Target, the transcriptional regulator MraZ from Clostridia: MARYTHTVDNKGRVIVPAKLREQLDGVLIVTQGIDKGFLAAYTPEEFEVIKDQILNHSSTGYEIRKLKREVLGSSTVCEFDGQGRISVPAFLWKHISVDPGEEVCFIHVFDKIEICAQSFYDKLQEEETPLSEMDLSRYEIRGL

Starting design, an 88-residue minibinder: SRDERQFRELERLAREIAEEARKNGLDPDEFARAMSRARNAEEAAEAVRKFHRQFRHQLKDRKLRRLMQRALVVEHDVDLEAFRRRNQ

Predicted complex (target, then binder):
């Protein structure tokens, strides 16, 4: 099960799901996600790879400057406390419209953790086209 | 100053990282030379970044991984501070 729900407390803290903590070394770097409504969380090792690519990118165009400002510039080191919580700054919670007392969803997708409001996730699931309504045969993926 | 604290922390971690790297069959000499020449936190952070880029797939030892993670956390704060200075 790669999806977990926890409540943000009055100080902007949230428990990192125990199953995710087993794979982590007590720290996450949290920043704005690429997709609207999401924060993204990475280990320092994973974020370094992303940071290195952005900082050393040959392009100086608008999109790279925007990545620097938003992904790198808004990133925050969040260490786990004794209860396994991270303290996420208010501006990041505000970015995804989460207030204290609200539930958030942790979604582990391969090499990153996404965080969004639980209500946002539920609405997203209701509005997206389910796989059963898509024609996926053209991708030739066996076992579906 | 904050720069001085970050620089000293990176120097301390670098010595431990180099020692553990040698114990684990990795060659830290380029990293150690870069750290010995570093004059501030930004130069030290660049040395850490290069070492990580070189060896990230070979960090199997738990102690070495923990040391590296601590260094990358300090490096991140250094990088972010440098970024903020350039955008003021």
């Amino acid at each position: 099960m790669a999806r977990y729900t926890h409540t943000v407390d009055n100080k902007g803290r949230v428990i990192v799901p125990a199953k995710l903590r087993e794979q982590l070394d007590g720290v996450l770097i949290v920043t704005q996600g690429i997709d609207k409504g999401f924060l993204a969380a990475y280990t320092p090792e994973e974020f370094e790879v992303i940071k290195d690519q952005i900082l050393n990118h040959s392009s100086t165009g608008y999109e790279i400057r925007k990545l620097k400002r938003e992904v790198l510039g808004s990133s925050t080191v969040c260490e786990f406390d004794g209860q396994g919580r991270i303290s996420v700054p208010a501006f990041l919670w505000k970015h995804i419209s989460v207030d204290p007392g609200e539930e958030v969803c942790f979604i582990h997708v391969f090499d990153k953790i996404e965080i969004c409001a639980q209500s946002f996730y539920d609405k997203l699931q209701e509005e997206e086209t389910p796989l059963s309504e898509m024609d996926l045969s053209r991708y030739e993926i066996r076992g579906l | 100053s904050r720069d001085e604290r970050q620089f000293r922390e990176l120097e301390r971690l670098a010595r431990e990282i180099a020692e553990e790297a040698r114990k684990n069959g990795l060659d830290p000499d380029e990293f150690a030379r870069a750290m010995s020449r570093a004059r501030n936190a930004e130069e030290a952070a660049e040395a850490v970044r290069k070492f990580h880029r070189q060896f990230r797939h070979q960090l199997k030892d738990r102690k070495l991984r923990r040391l590296m993670q601590r260094a990358l956390v300090v490096e991140h704060d250094v990088d972010l501070e440098a970024f903020r200075r350039r955008n003021q």

The binder's third and fourth helices face a target helix bearing P44, E45, F47, E48, V49, K51 and D52. The fourth also reaches the target's strand residues V27, I29 and V77 and a second helical stretch from K68 to G73. All structures and binding effects here are computed estimates, not measurements.

What does H52F do to the binder, whose histidine rests against target E48? The mutation is computed to be favorable, and this design becomes the current lead. Phenylalanine lies against both E45 and E48 of the target, probably covering more of their side-chain carbons with its larger, nonpolar ring.

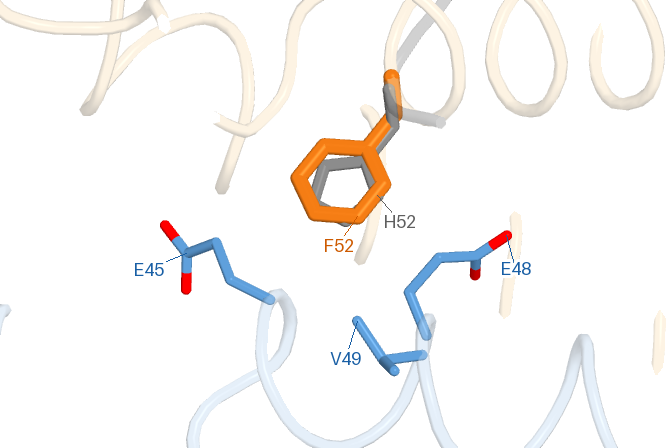
H52F with target E45, E48 and V49, showing the old side chain in gray, the new one in orange and the target in blue. Throughout, dashed lines are the polar contacts of just the one model drawn; the text goes by what most predictions agree on, which may be fewer bonds.

How does F83M fare, replacing a ring that contacts target K68, R69 and G73? Predicted binding is about the same, so the lead stays. Methionine meets target L72 instead, while binder L80 loses touch with target G73. One nonpolar contact seems to substitute for another.

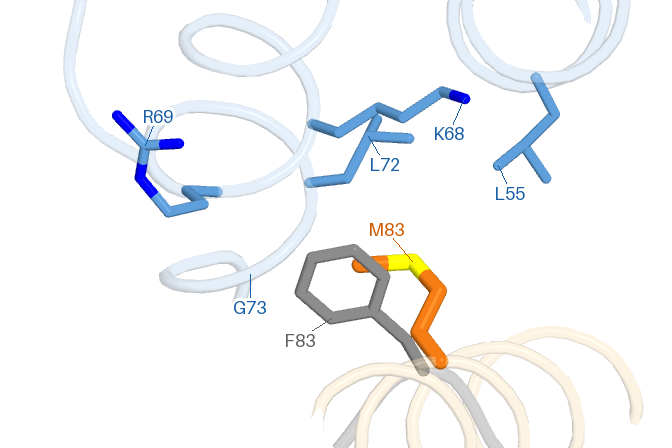
F83M with target L55, K68, R69, L72 and G73.

What happens with Q69A, which shortens a glutamine lying across target V27, P44 and E45? The prediction hardly moves, and the mutation is not kept. Alanine only grazes target D25 and P44, and binder R49 loses its salt bridge to target E48. The glutamine apparently contributes little.

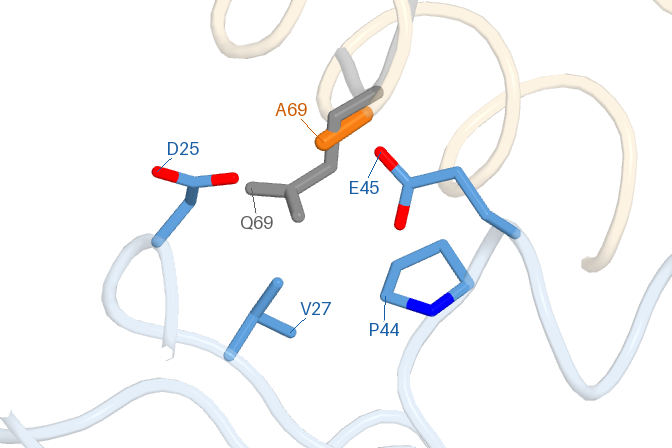
Q69A with target D25, V27, P44 and E45.

Binder E75 sits near another negative charge, target E48, so what does E75H do? This design is a poorer predicted binder and is set aside. Histidine replaces the charge pairing with a hydrogen bond to E48, so these contacts do not explain the loss.

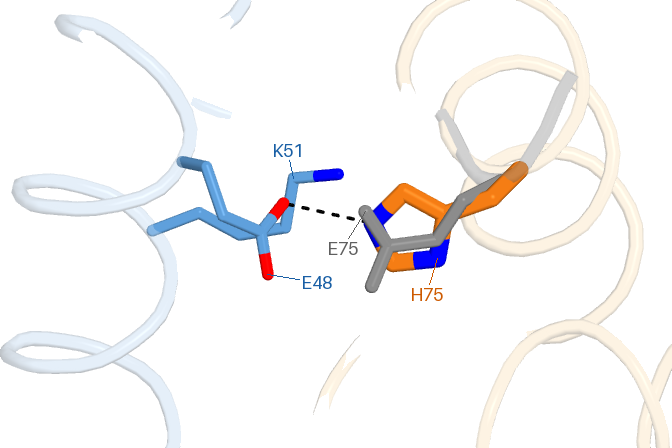
E75H with target E48 and K51.

What about R65K with Q69V, where the arginine brushes target E45 and the glutamine contacts target V27, P44 and E45? The pair is predicted to bind more tightly and becomes the current lead. Lysine skims target D25 and E45, valine settles against D25, and binder R49 loses its bridge to target E48. Valine may fit this spot more snugly, but this design cannot separate the two mutations.

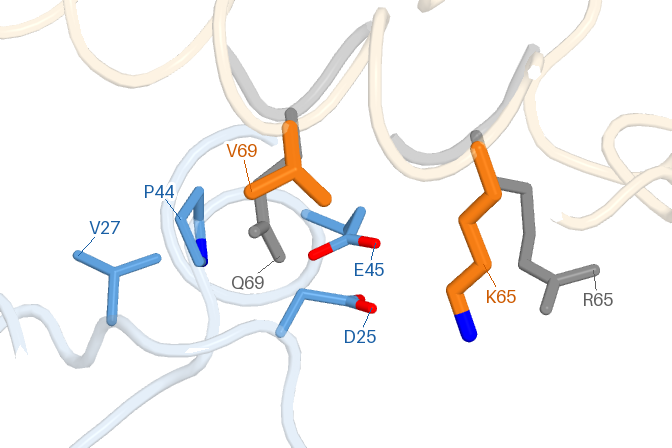
R65K and Q69V with target D25, V27, P44 and E45.

How does the lead respond to F52Y and K65N, which alter the ring on target E45 and E48 and the lysine lightly touching target D25 and E45? Predicted binding is far weaker, and both are dropped. Tyrosine keeps the ring's contacts, asparagine makes no lasting ones, and binder V69 shifts from target D25 to E45. The hydroxyl may be awkward to accommodate, though either mutation could be responsible.

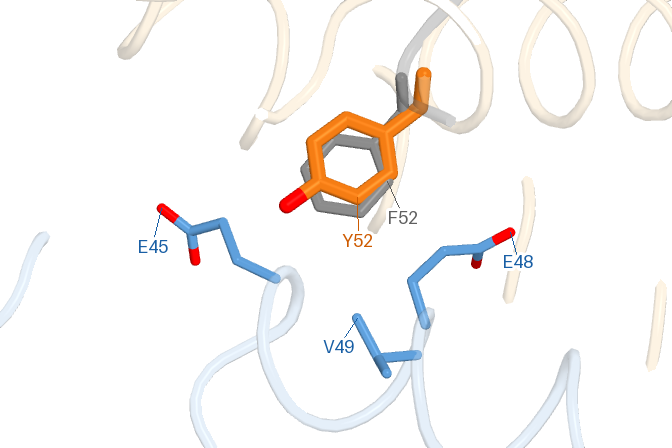
F52Y with target E45, E48 and V49.

What follows from L72V with L80Y, when binder L72 sits against target P44, E45 and E48, and binder L80 just reaches target L72, G73 and S75? The combination is computed to be strongly unfavorable and is discarded. The complex can no longer be placed reliably, leaving no new contacts to read. Valine may be too short, tyrosine too bulky, or both.

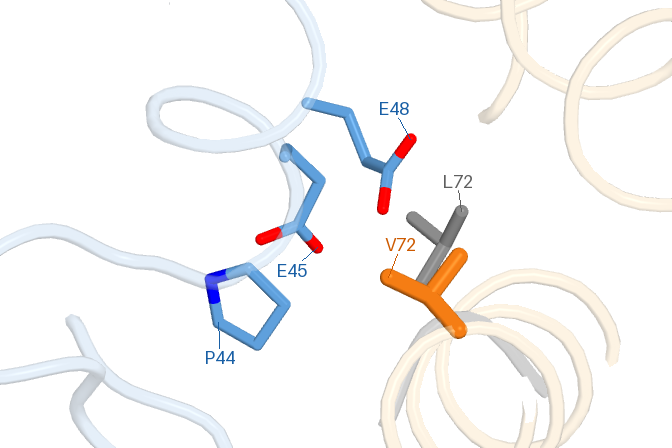
L72V with target P44, E45 and E48.

Binder E75 and D79 both lie near target E48, and D79 forms a salt bridge to target K51, so how do E75K and D79E fare? Predicted binding is essentially unchanged, and the lead stands. Lysine bridges to E48 but also approaches the positive K51, while the new glutamate keeps aspartate's pairings. With opposite target charges side by side, attraction and repulsion may cancel.

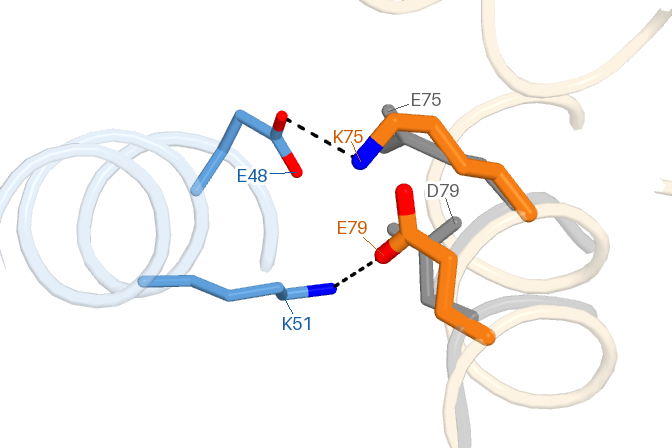
E75K and D79E with target E48 and K51.

What does L80Q do to the leucine that grazes target L72, G73 and S75? It is computed to be neutral and is not adopted. Glutamine hydrogen-bonds to the backbone of target L72, a gain perhaps offset by the cost of shedding water.

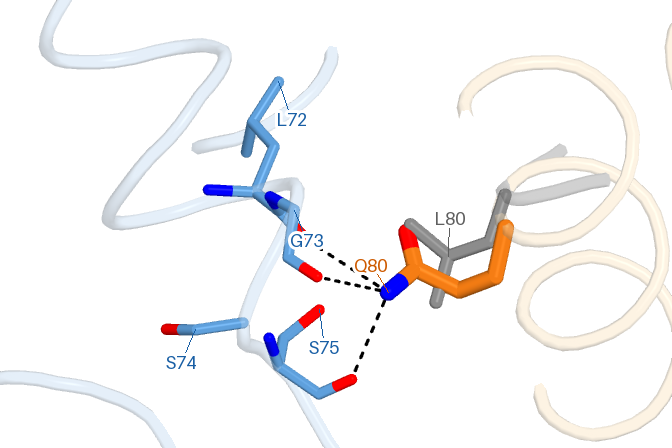
L80Q with target L72, G73, S74 and S75.

And if L80Q, replacing that same light contact, comes with Q6E, at a first-helix position with no lasting target contact? Predicted binding again matches the lead, which is retained. Binder E6 stays off the target, Q80 bonds to the backbone of target L72, G73 and S75, and binder R49 regains its bridge to target E48. More hydrogen bonds need not mean a better prediction.

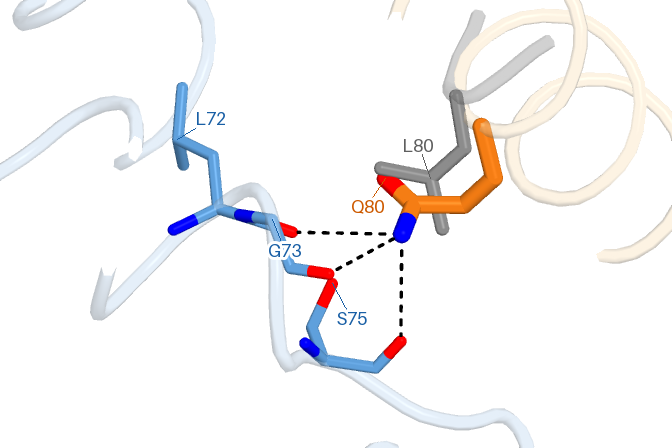
L80Q with target L72, G73 and S75.

How does L80F compare, putting a ring where leucine skims target L72, G73 and S75? The design is predicted to bind more weakly and is left behind. Phenylalanine only brushes target G73, and binder F83 loses contact with target K68. A rigid ring may fit poorly here, which would also agree with the L80Y design.

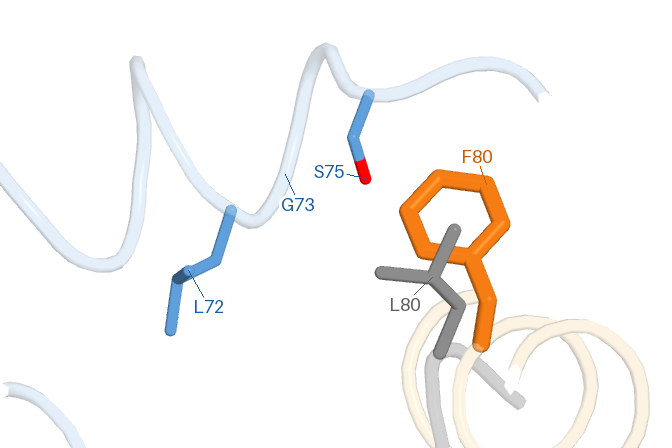
L80F with target L72, G73 and S75.

What comes of V73A with D79E, where the valine nestles against target V27 and V77 and the aspartate pairs with target K51? Predicted binding is weaker, so neither is kept. Alanine makes only glancing contact with target V27, P44 and V77, while glutamate preserves the salt bridge. Lost hydrophobic packing is the likelier cause, since D79E was tolerated alongside E75K, though V73A is not tested alone.

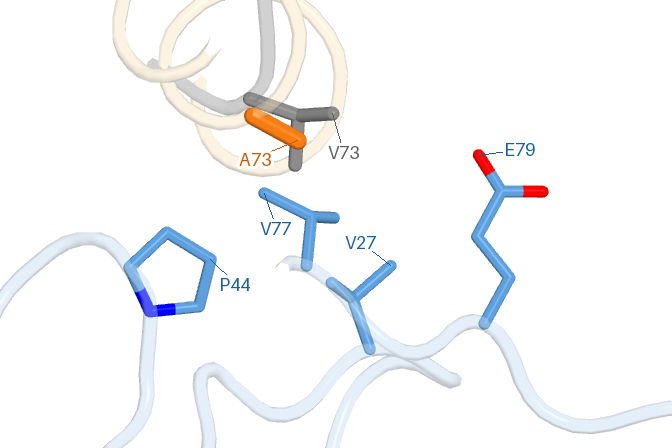
V73A with target V27, P44, V77 and E79.

What is the effect of R53M, given that the arginine forms a salt bridge to target D52? The result is a better predicted binder, which takes over as the current lead. Methionine lies against D52 without any charge pairing. An exposed salt bridge is often worth little in water, and nonpolar contact may serve better here.

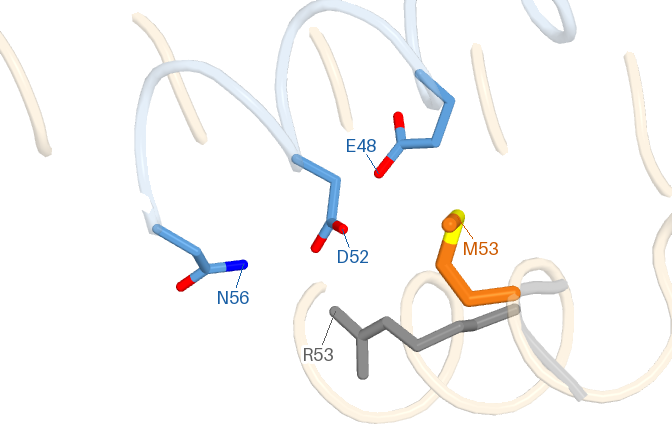
R53M with target E48, D52 and N56.

How does F83M behave in this lead, where the ring contacts target K68 and R69? It makes no real difference to predicted binding, and phenylalanine stays. Methionine again moves to target L72, suggesting that either nonpolar side chain will do.

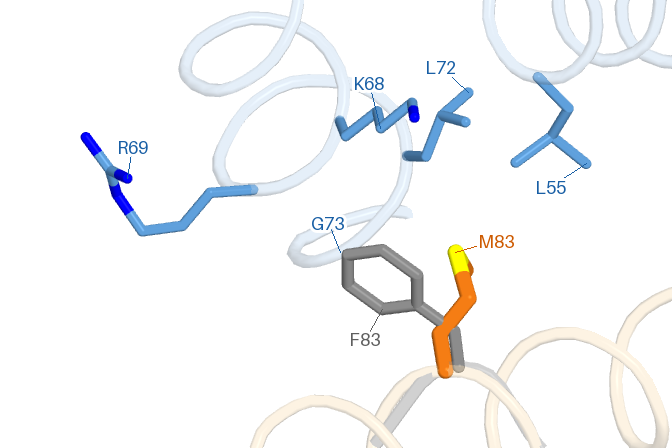
F83M with target L55, K68, R69, L72 and G73.

What does K65R do, restoring arginine where lysine just reaches target E45? Predicted binding holds level, and lysine is retained. Arginine forms a salt bridge to target D25 without evident benefit. This suggests that Q69V supplied most of the earlier pair's gain.

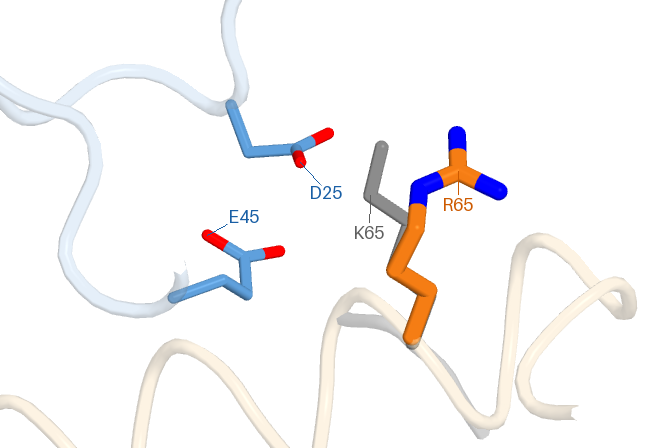
K65R with target D25 and E45.

What about L72K, which puts a positive charge where the binder's leucine lies against target P44, E45 and E48? It is predicted to bind far more weakly and is rejected. No dependable arrangement of the complex emerges. Despite the nearby glutamates, this spot probably needs leucine's nonpolar bulk, consistent with the design containing L72V.

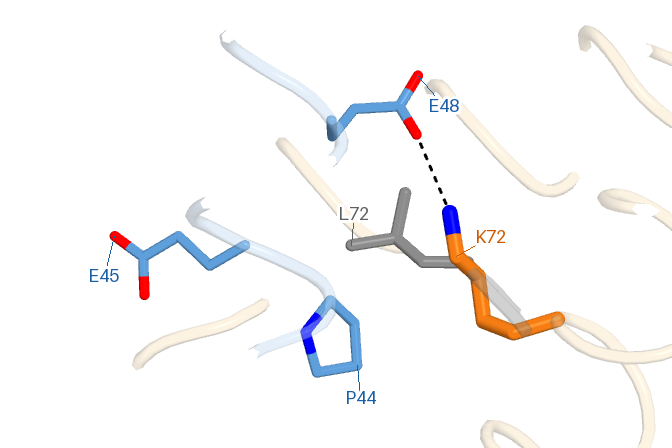
L72K with target P44, E45 and E48.

The best design carries H52F, R53M, R65K and Q69V. It is a far better predicted binder than the start, with a confidently modelled interface.

Its sequence: SRDERQFRELERLAREIAEEARKNGLDPDEFARAMSRARNAEEAAEAVRKFFMQFRHQLKDRKLKRLMVRALVVEHDVDLEAFRRRNQ

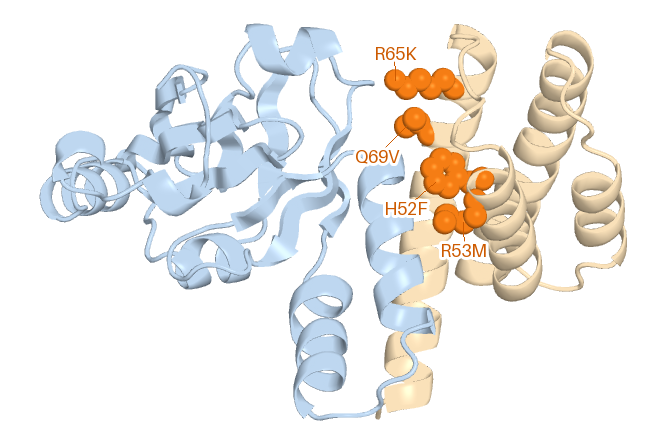
The final complex, with the target in pale blue, the binder in pale orange and the side chains that differ from the start as orange spheres.

For this target, the predictions favor nonpolar side chains, even against acidic residues. The binder does best with leucine at 72 against target P44, E45 and E48, phenylalanine at 52 over E45 and E48, methionine at 53 against D52, and valine at 69 beside D25. Valine at 73, on target V27 and V77, also appears to matter. Binder H76 contacts target I29, F47 and V77 and hydrogen-bonds to K51 and S75, though it is never varied. Binder position 83 accepts phenylalanine or methionine, 80 leucine or glutamine, and 65 lysine or arginine.

The predictions argue against lysine at binder position 72, histidine at 75 and an aromatic ring at 80. Shrinking 72 or 73, or combining F52Y with K65N, also looks risky, though that evidence comes from paired mutations. Extra salt bridges and hydrogen bonds alone bring no predicted gain in these designs.